User: The target is a metallopeptidase family protein from Bifidobacterium: MFGTRLPRYRTRTGMFDDMVAAQVRRLGQAWPELIRPLQFAVEDVPPSDPTPWQTEPNMTSQCFPASHGIPARVVLYRMPLQTEASTKLELQLAVRDELVARIAELYGRRPEEIDPDWGL

The starting binder is a nanobody: QVQLVETGGGLVQPGGSLRLSCTASGFSLNSVYMYWVRQAPGKGLEWLSGIYYDVPITSYARSVKGRFTISRDNAKNTLYLQMNSLQPDDTAVYFCVKIDRSPDSDEEFEYWGQGTQVTVSS

Folding the sequences together gives this model.
């Protein structure tokens, strides 16, 4: 195993993460000053919370403002997004729309100001 | 020559923390996708976390969500995995992995370090 070169098998998880990376690259080219300060994370599932009255049981993404020297962050959740999308194209658009929405939320802007095609 | 050397493993009590390091030579961490995997005794390989080089994206598996943090220090050419709230189920050999993409094809290749043992036991 040490130093061994093996072909990578493309998985559903790896393909999802590559979709997120492609959108971050696209947005970073269009809006470098907005994207450069941000950090992005991809996780399988949203936080588990024992409180039964939560209104967002299948959270697809979340953002966190910058705080105490920690950059602002956007987190996407694979399983809810993969469950909602029926096709690869639908998933790509959902990833785009979630990223744009959370970035817009961080900056107090409307999503259409970041991406005019949002939601279309 | 590509080399990946993991360090920082050891014996730790449940609830404890460790930070694994993966020192790379023969390439720059700022030019490749990197991830951590582990293999528990008698089990298959489990991907844990990845970090992209050209966009500020980190990714995590469900099993380590909220407990593990991937990071890198480009000046030291070192990848890190900060592991908190360790439990006996985290006992495994931990490997860092470099993904190399062929410039003329869609193929990707994995290079593996030697691994470092983490044992969580009371």
């Amino acid at each position: 195993m040490f130093g061994t070169r093996l072909p990578r098998y493309r998985t559903r998880t790896g393909m999802f993460d590559d979709m997120v990376a492609a959108q971050v690259r696209r947005l970073g080219q269009a809006w470098p000053e907005l994207i450069r300060p941000l950090q992005f994370a991809v996780e399988d599932v949203p936080p588990s919370d024992p409180t039964p009255w939560q209104t967002e049981p299948n959270m697809t993404s979340q953002c966190f403002p910058a705080s105490h020297g920690i950059p602002a962050r956007v987190v996407l959740y694979r399983m809810p997004l993969q469950t909602e999308a029926s096709t690869k194209l639908e998933l790509q658009l959902a990833v785009r729309d979630e990223l744009v929405a959370r970035i817009a939320e961080l900056y107090g802007r409307r999503p259409e100001e970041i991406d005019p095609d949002w939601g279309l | 020559q590509v080399q990946l050397v993991e360090t920082g493993g050891g014996l730790v009590q449940p609830g404890g923390s460790l930070r694994l390091s993966c020192t790379a030579s023969g390439f720059s961490l700022n030019s490749v996708y990197m991830y951590w995997v582990r293999q528990a005794p008698g089990k298959g390989l489990e991907w844990l976390s990845g970090i992209y080089y050209d966009v500020p994206i980190t990714s995590y598996a469900r099993s380590v969500k909220g407990r593990f943090t991937i990071s890198r220090d480009n000046a030291k050419n070192t990848l890190y995995l900060q592991m908190n709230s360790l439990q006996p189920d985290d006992t495994a050999v931990y490997f860092c992995v470099k993904i190399d993409r062929s410039p003329d094809s869609d193929e990707e290749f994995e290079y593996w370090g030697q691994g470092t043992q983490v044992t969580v036991s009371s």

Where do they meet?

Reply: The binder's CDR2 pairs backbone to backbone with the target strand carrying F40 and V42, and leans against the target helix running through D17, A21, V24 and R25. CDR3 lies along the target's N-terminal segment. Numbering is sequential along each chain, with no antibody scheme. All structures and effects on binding here are computed from a structure prediction, not measured.

User: What does I57->V do in the binder?

Reply: Predicted affinity increases greatly, and this mutant becomes the working design. Isoleucine touches target V20, A21, V24 and F40, while valine keeps only V24 and F40. The smaller side chain probably fits more easily between helix and strand.

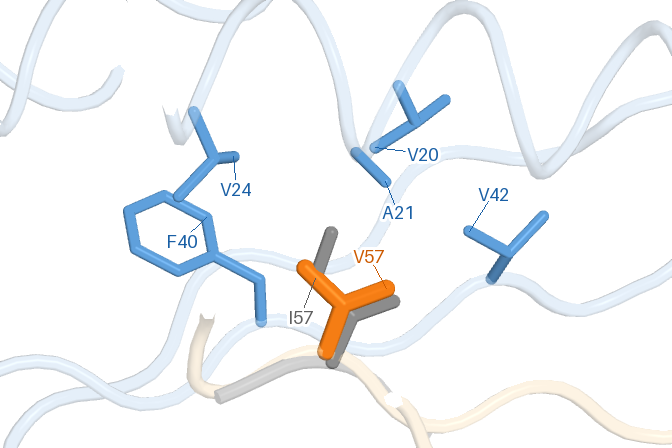
I57->V beside target V20, A21, V24 and F40, with the old side chain gray, the new one orange and target residues blue. Each close-up shows one of several predicted models, with close polar atoms joined by dashes; the description keeps to bonds found in a majority of the models.

User: And V57->L/T58->I/D100->E?

Reply: It ranks far worse. Binder L57 leaves target V24 and reaches V20, A21 and A41, possibly crowding the site. Binder I58 preserves the strand pairing, and E100 only grazes target R5. No single swap can be blamed.

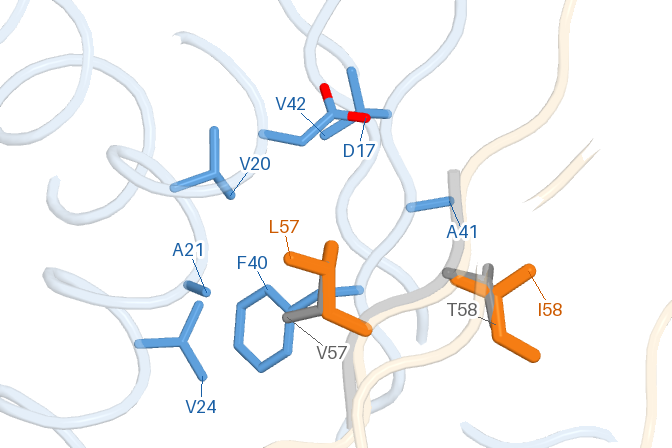
V57->L/T58->I near target V20, A21, F40 and A41.

User: What about T58->I/S59->L/E107->G?

Reply: The predicted effect is negative. Binder I58 adds contact with target Q39, but L59 trades serine's hydrogen bond to target D17 for nonpolar contact with D17 and V42, plausibly a poor exchange beside a carboxylate. Binder position 107 has no stable contact either way.

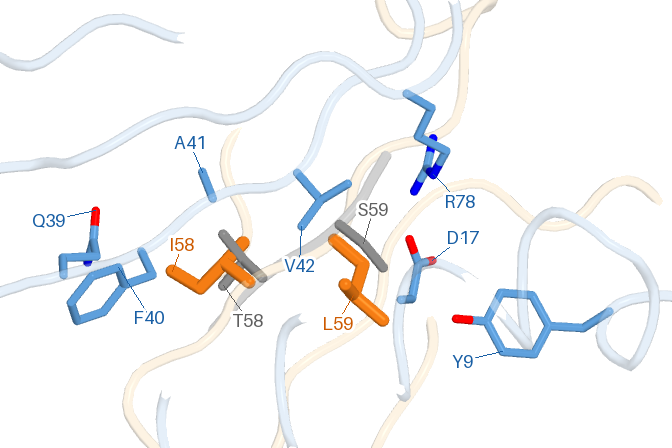
T58->I/S59->L near target D17, Q39 and V42.

User: Y52->N on its own?

Reply: Predicted affinity decreases sharply. Binder Y52 rests against target D17 and A21, hydrogen-bonding to the D17 and D18 backbone and the D18 side chain. The mutant cannot be placed reliably; asparagine is probably too short to do the same work.

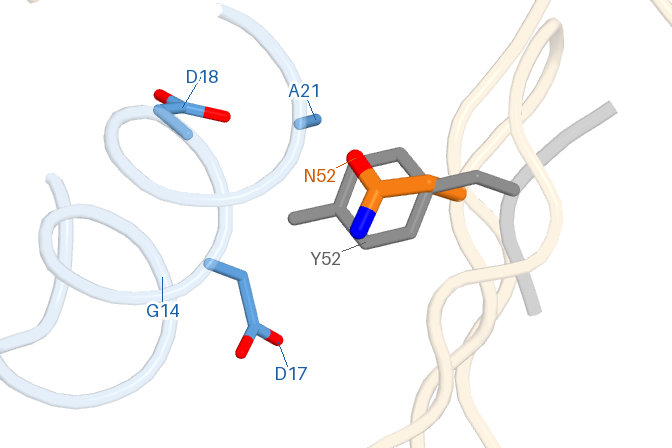
Y52->N near target D17, D18 and A21.

User: How does V55->W/V57->W/Y111->W fare?

Reply: It ranks far worse, with no dependable binding geometry. Binder V55 normally nestles against target A21, V24 and R25, and Y111 touches target G3. Tryptophans may overfill the space along the helix, though these swaps are not separated.

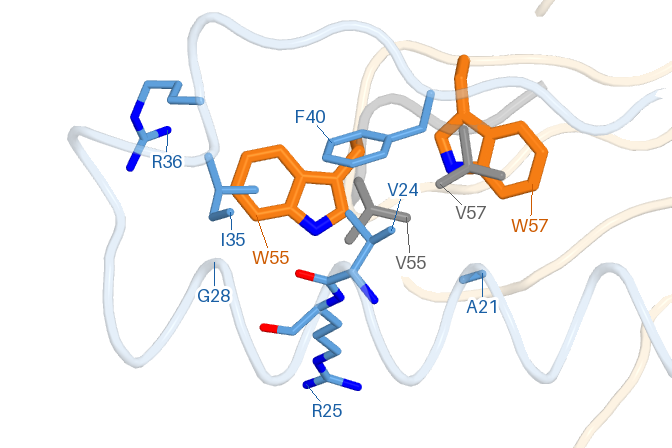
V55->W/V57->W near target A21, V24, R25 and F40.

User: And N30->S/T58->I/D106->G?

Reply: This is expected to reduce affinity. Binder positions 30 and 106 make no lasting contact, and I58 retains the backbone bonds. Binder E108 comes near target D18, which may be repulsive, but the swapped residues' own contacts explain little.

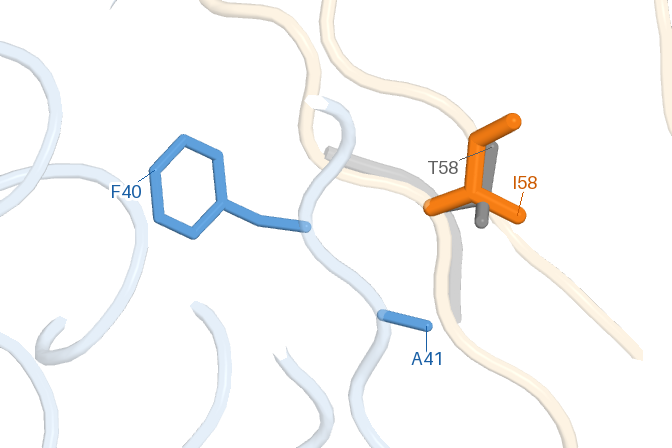
T58->I beside target F40 and A41.

User: What about P56->N/T58->V?

Reply: The predicted effect is positive, and both swaps enter the working design. Binder N56 adds a hydrogen bond to the backbone of target L38. Binder V58, with a methyl replacing threonine's hydroxyl, gains contact with target A41. The strand pairing survives, and either swap could be helping.

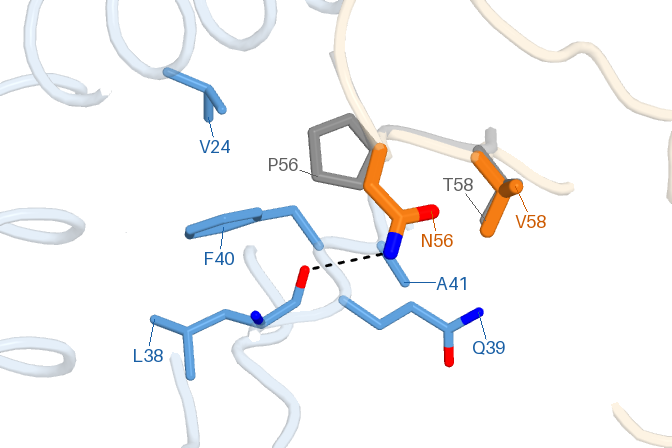
P56->N/T58->V along target L38, Q39, F40 and A41.

User: S105->T?

Reply: Predicted affinity is essentially unchanged, so the working design keeps serine. Neither residue at this CDR3 position engages the target steadily.

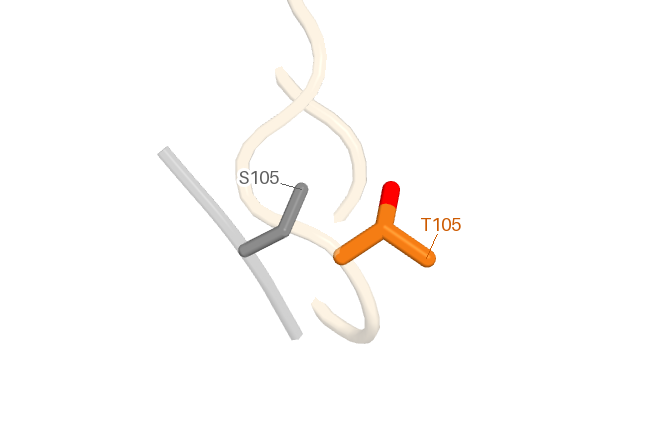
S105->T, with no target residue close enough to draw.

User: S102->D?

Reply: It ranks about the same and is not kept. Like the serine it replaces, the aspartate finds no regular partner on the target.

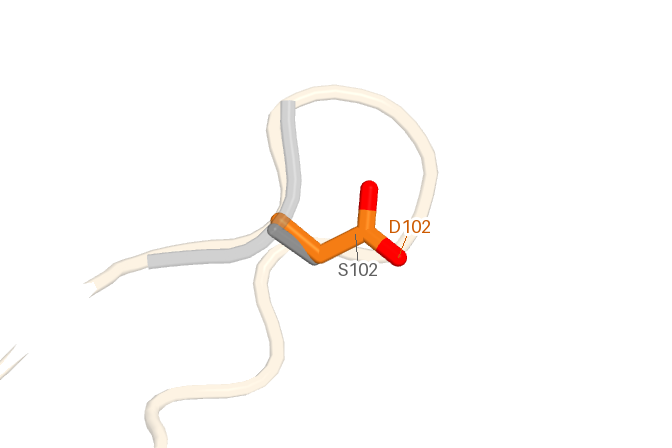
S102->D, with no target residue in drawing range.

User: What happens with N56->K/V58->I/S59->R?

Reply: Predicted affinity decreases greatly. Binder R59 forms salt bridges with target D17 and D44 but approaches the positive R78. Binder K56 bonds to the backbone of target R36 instead of L38, and I58 loses target A41. The nanobody shifts and its Y60 loses hydrogen bonds to target V42 and R78, which may outweigh the new bridges.

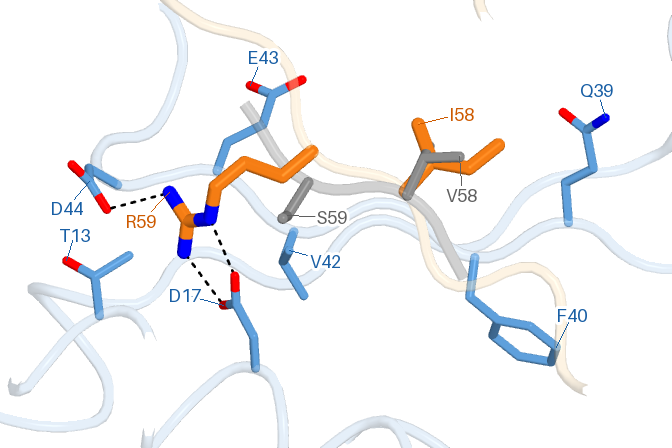
V58->I/S59->R near target T13, D17, V42 and D44.

User: And V57->Y/V58->I/E108->Y?

Reply: The predicted effect is strongly negative, and the complex is too uncertain to read contacts from. Binder E108 has no fixed partner to lose, whereas V57 sits against target V24 and F40. A bulky ring there is a plausible cause, though not an isolated one.

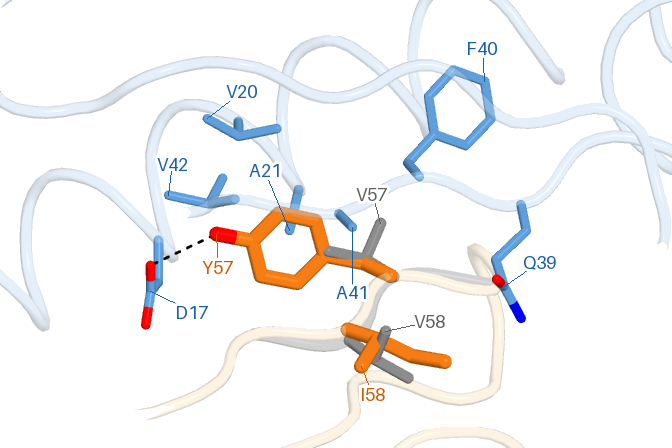
V57->Y/V58->I near target V20, A21 and F40.

User: D54->Y/N56->D/S59->D?

Reply: This mutant ranks far worse and has no trustworthy placement. It removes binder D54, the salt-bridge partner of target R25, and puts an acid where binder S59 bonds to target D17. Lost attraction and new repulsion could both contribute.

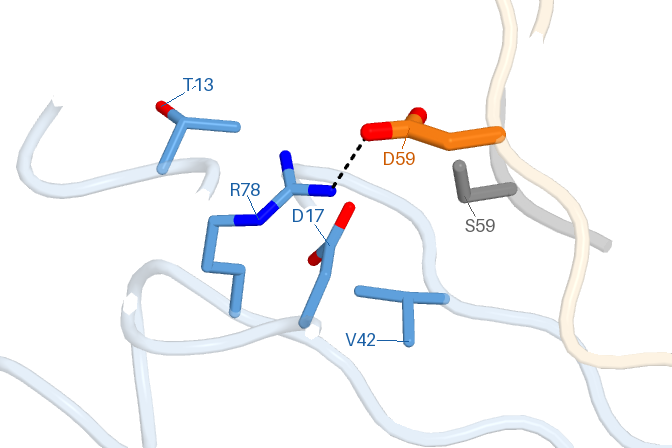
S59->D near target T13, D17, V42 and R78.

User: What about D54->T/F109->V/E110->S?

Reply: It is expected to reduce affinity greatly. Binder T54 cannot keep the salt bridge to target R25, V109 loses phenylalanine's contact with target R5, and S110 only brushes target T4 to L6, where glutamate lay against L6. These losses may add up.

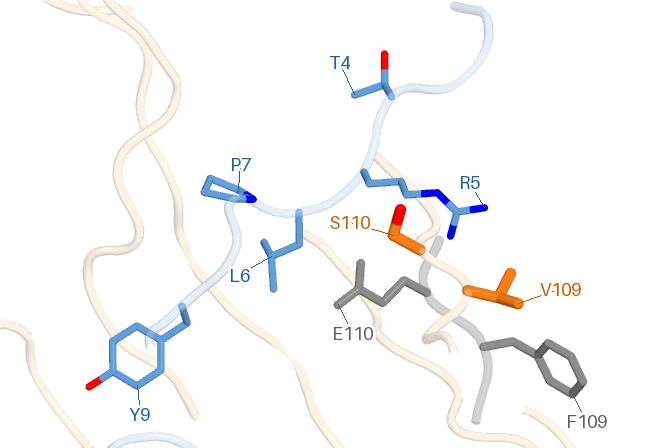
F109->V/E110->S beside target T4, R5 and L6.

User: And V32->Y/V57->I/V58->T?

Reply: Predicted affinity decreases steeply. Binder I57 again reaches target V20 and A21, and T58 gives up target A41. Binder position 32 stays off the interface, so undoing the earlier swaps is the likelier cause.

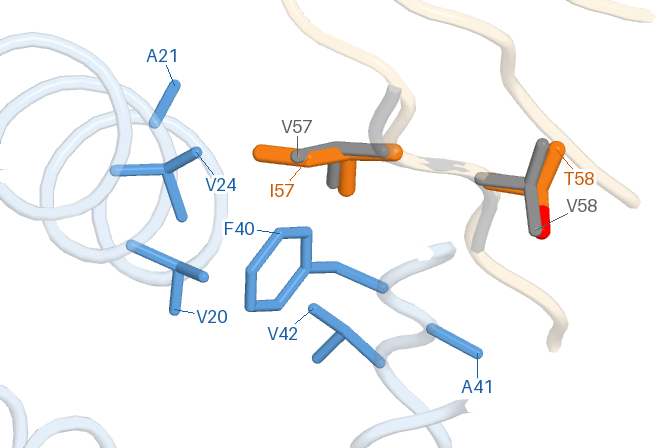
V57->I/V58->T near target V20, A21, F40 and A41.

User: How about S31->T/N56->P?

Reply: The predicted effect is neutral, and the working design stands. Binder P56 exchanges the hydrogen bond to target L38 for contact with V24 and F40, while binder position 31 stays unengaged. This suggests that V58 mattered more than N56 in their joint gain.

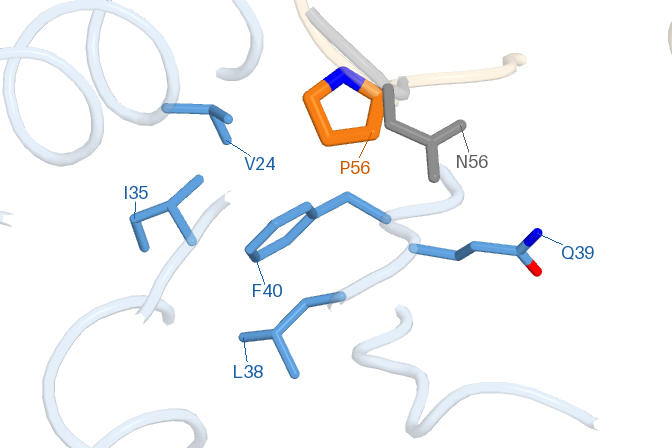
N56->P near target V24, L38 and F40.

User: Y52->A/S59->L?

Reply: It ranks far worse. Binder A52 loses all of tyrosine's hold on the helix, L59 cannot hydrogen-bond to target D17, and the nanobody shifts. Both swaps strip polar partners from an acidic patch, which probably explains the drop.

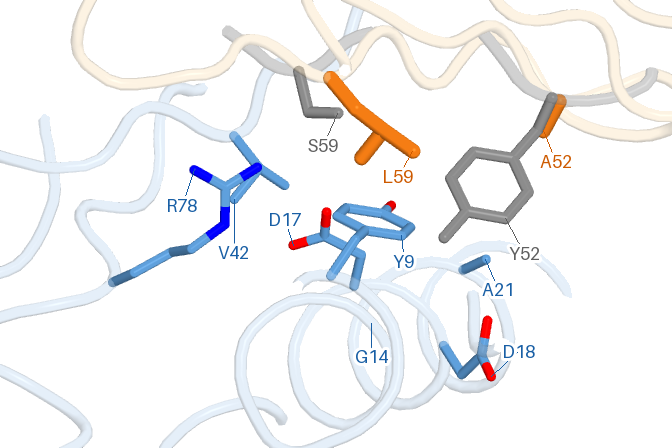
Y52->A/S59->L near target D17, D18, A21 and V42.

User: What does Y33->N/N56->P/S105->T do?

Reply: Predicted affinity increases, and all three swaps join the working design. Binder P56 again meets target V24 and F40, while positions 33 and 105 have no persistent contacts before or after. The nanobody repositions: its Y35 touches target L6, its S59 settles against target D17 and its R101 pairs with target D18, although its K65 loses the salt bridge to target E43. The other two swaps appeared in neutral mutants, so Y33->N may act indirectly, but nothing isolates it.

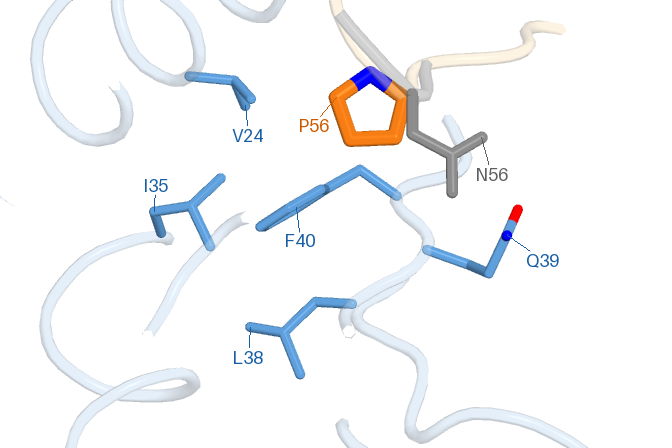
N56->P beside target V24, Q39 and F40.

User: And P56->G?

Reply: The predicted effect is strongly negative, so proline stays. Glycine barely reaches target F40, losing the backbone bond there and the contact with V24. Its flexibility may loosen CDR2, since binder Y52 also loses its bond to the backbone of target D17.

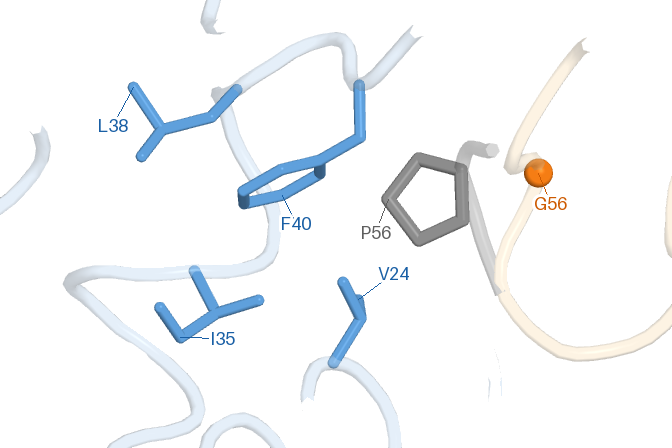
P56->G near target V24 and F40.

User: Which design ranks best overall?

Reply: The one carrying Y33->N/I57->V/T58->V/S105->T, which ranks far better than the start and has a confidently predicted interface: QVQLVETGGGLVQPGGSLRLSCTASGFSLNSVNMYWVRQAPGKGLEWLSGIYYDVPVVSYARSVKGRFTISRDNAKNTLYLQMNSLQPDDTAVYFCVKIDRSPDTDEEFEYWGQGTQVTVSS

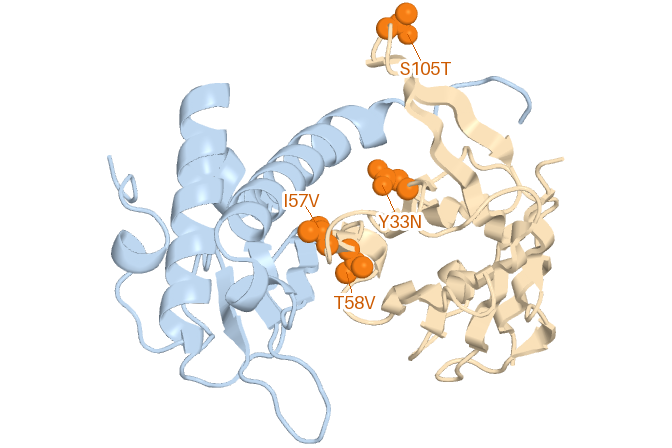
The final complex, with the target pale blue, the binder pale orange and side chains that differ from the start as orange spheres.

User: What does this target want from a binder?

Reply: The predictions favor backbone pairing from binder positions 56, 58 and 60 to target F40 and V42, lined with compact side chains. Valine at 57 is the clearest preference. Valine also appears to suit 58, beside target A41, and 56 accepts proline or asparagine.

Along the helix, they favor binder Y52 against target D17, D18 and A21. With evidence only from combined swaps, they also favor a small hydroxyl at 59 for target D17, an acid at 54 for target R25, valine at 55, and CDR3 contact with the target's N-terminal segment.

They disfavor glycine at 56, shortening Y52, and every larger residue tried at 57. Mutants with isoleucine at 58, or with leucine or a charge at 59, also rank worse, though always alongside other swaps. Extra contacts or salt bridges are not expected to help when they disturb the strand pairing.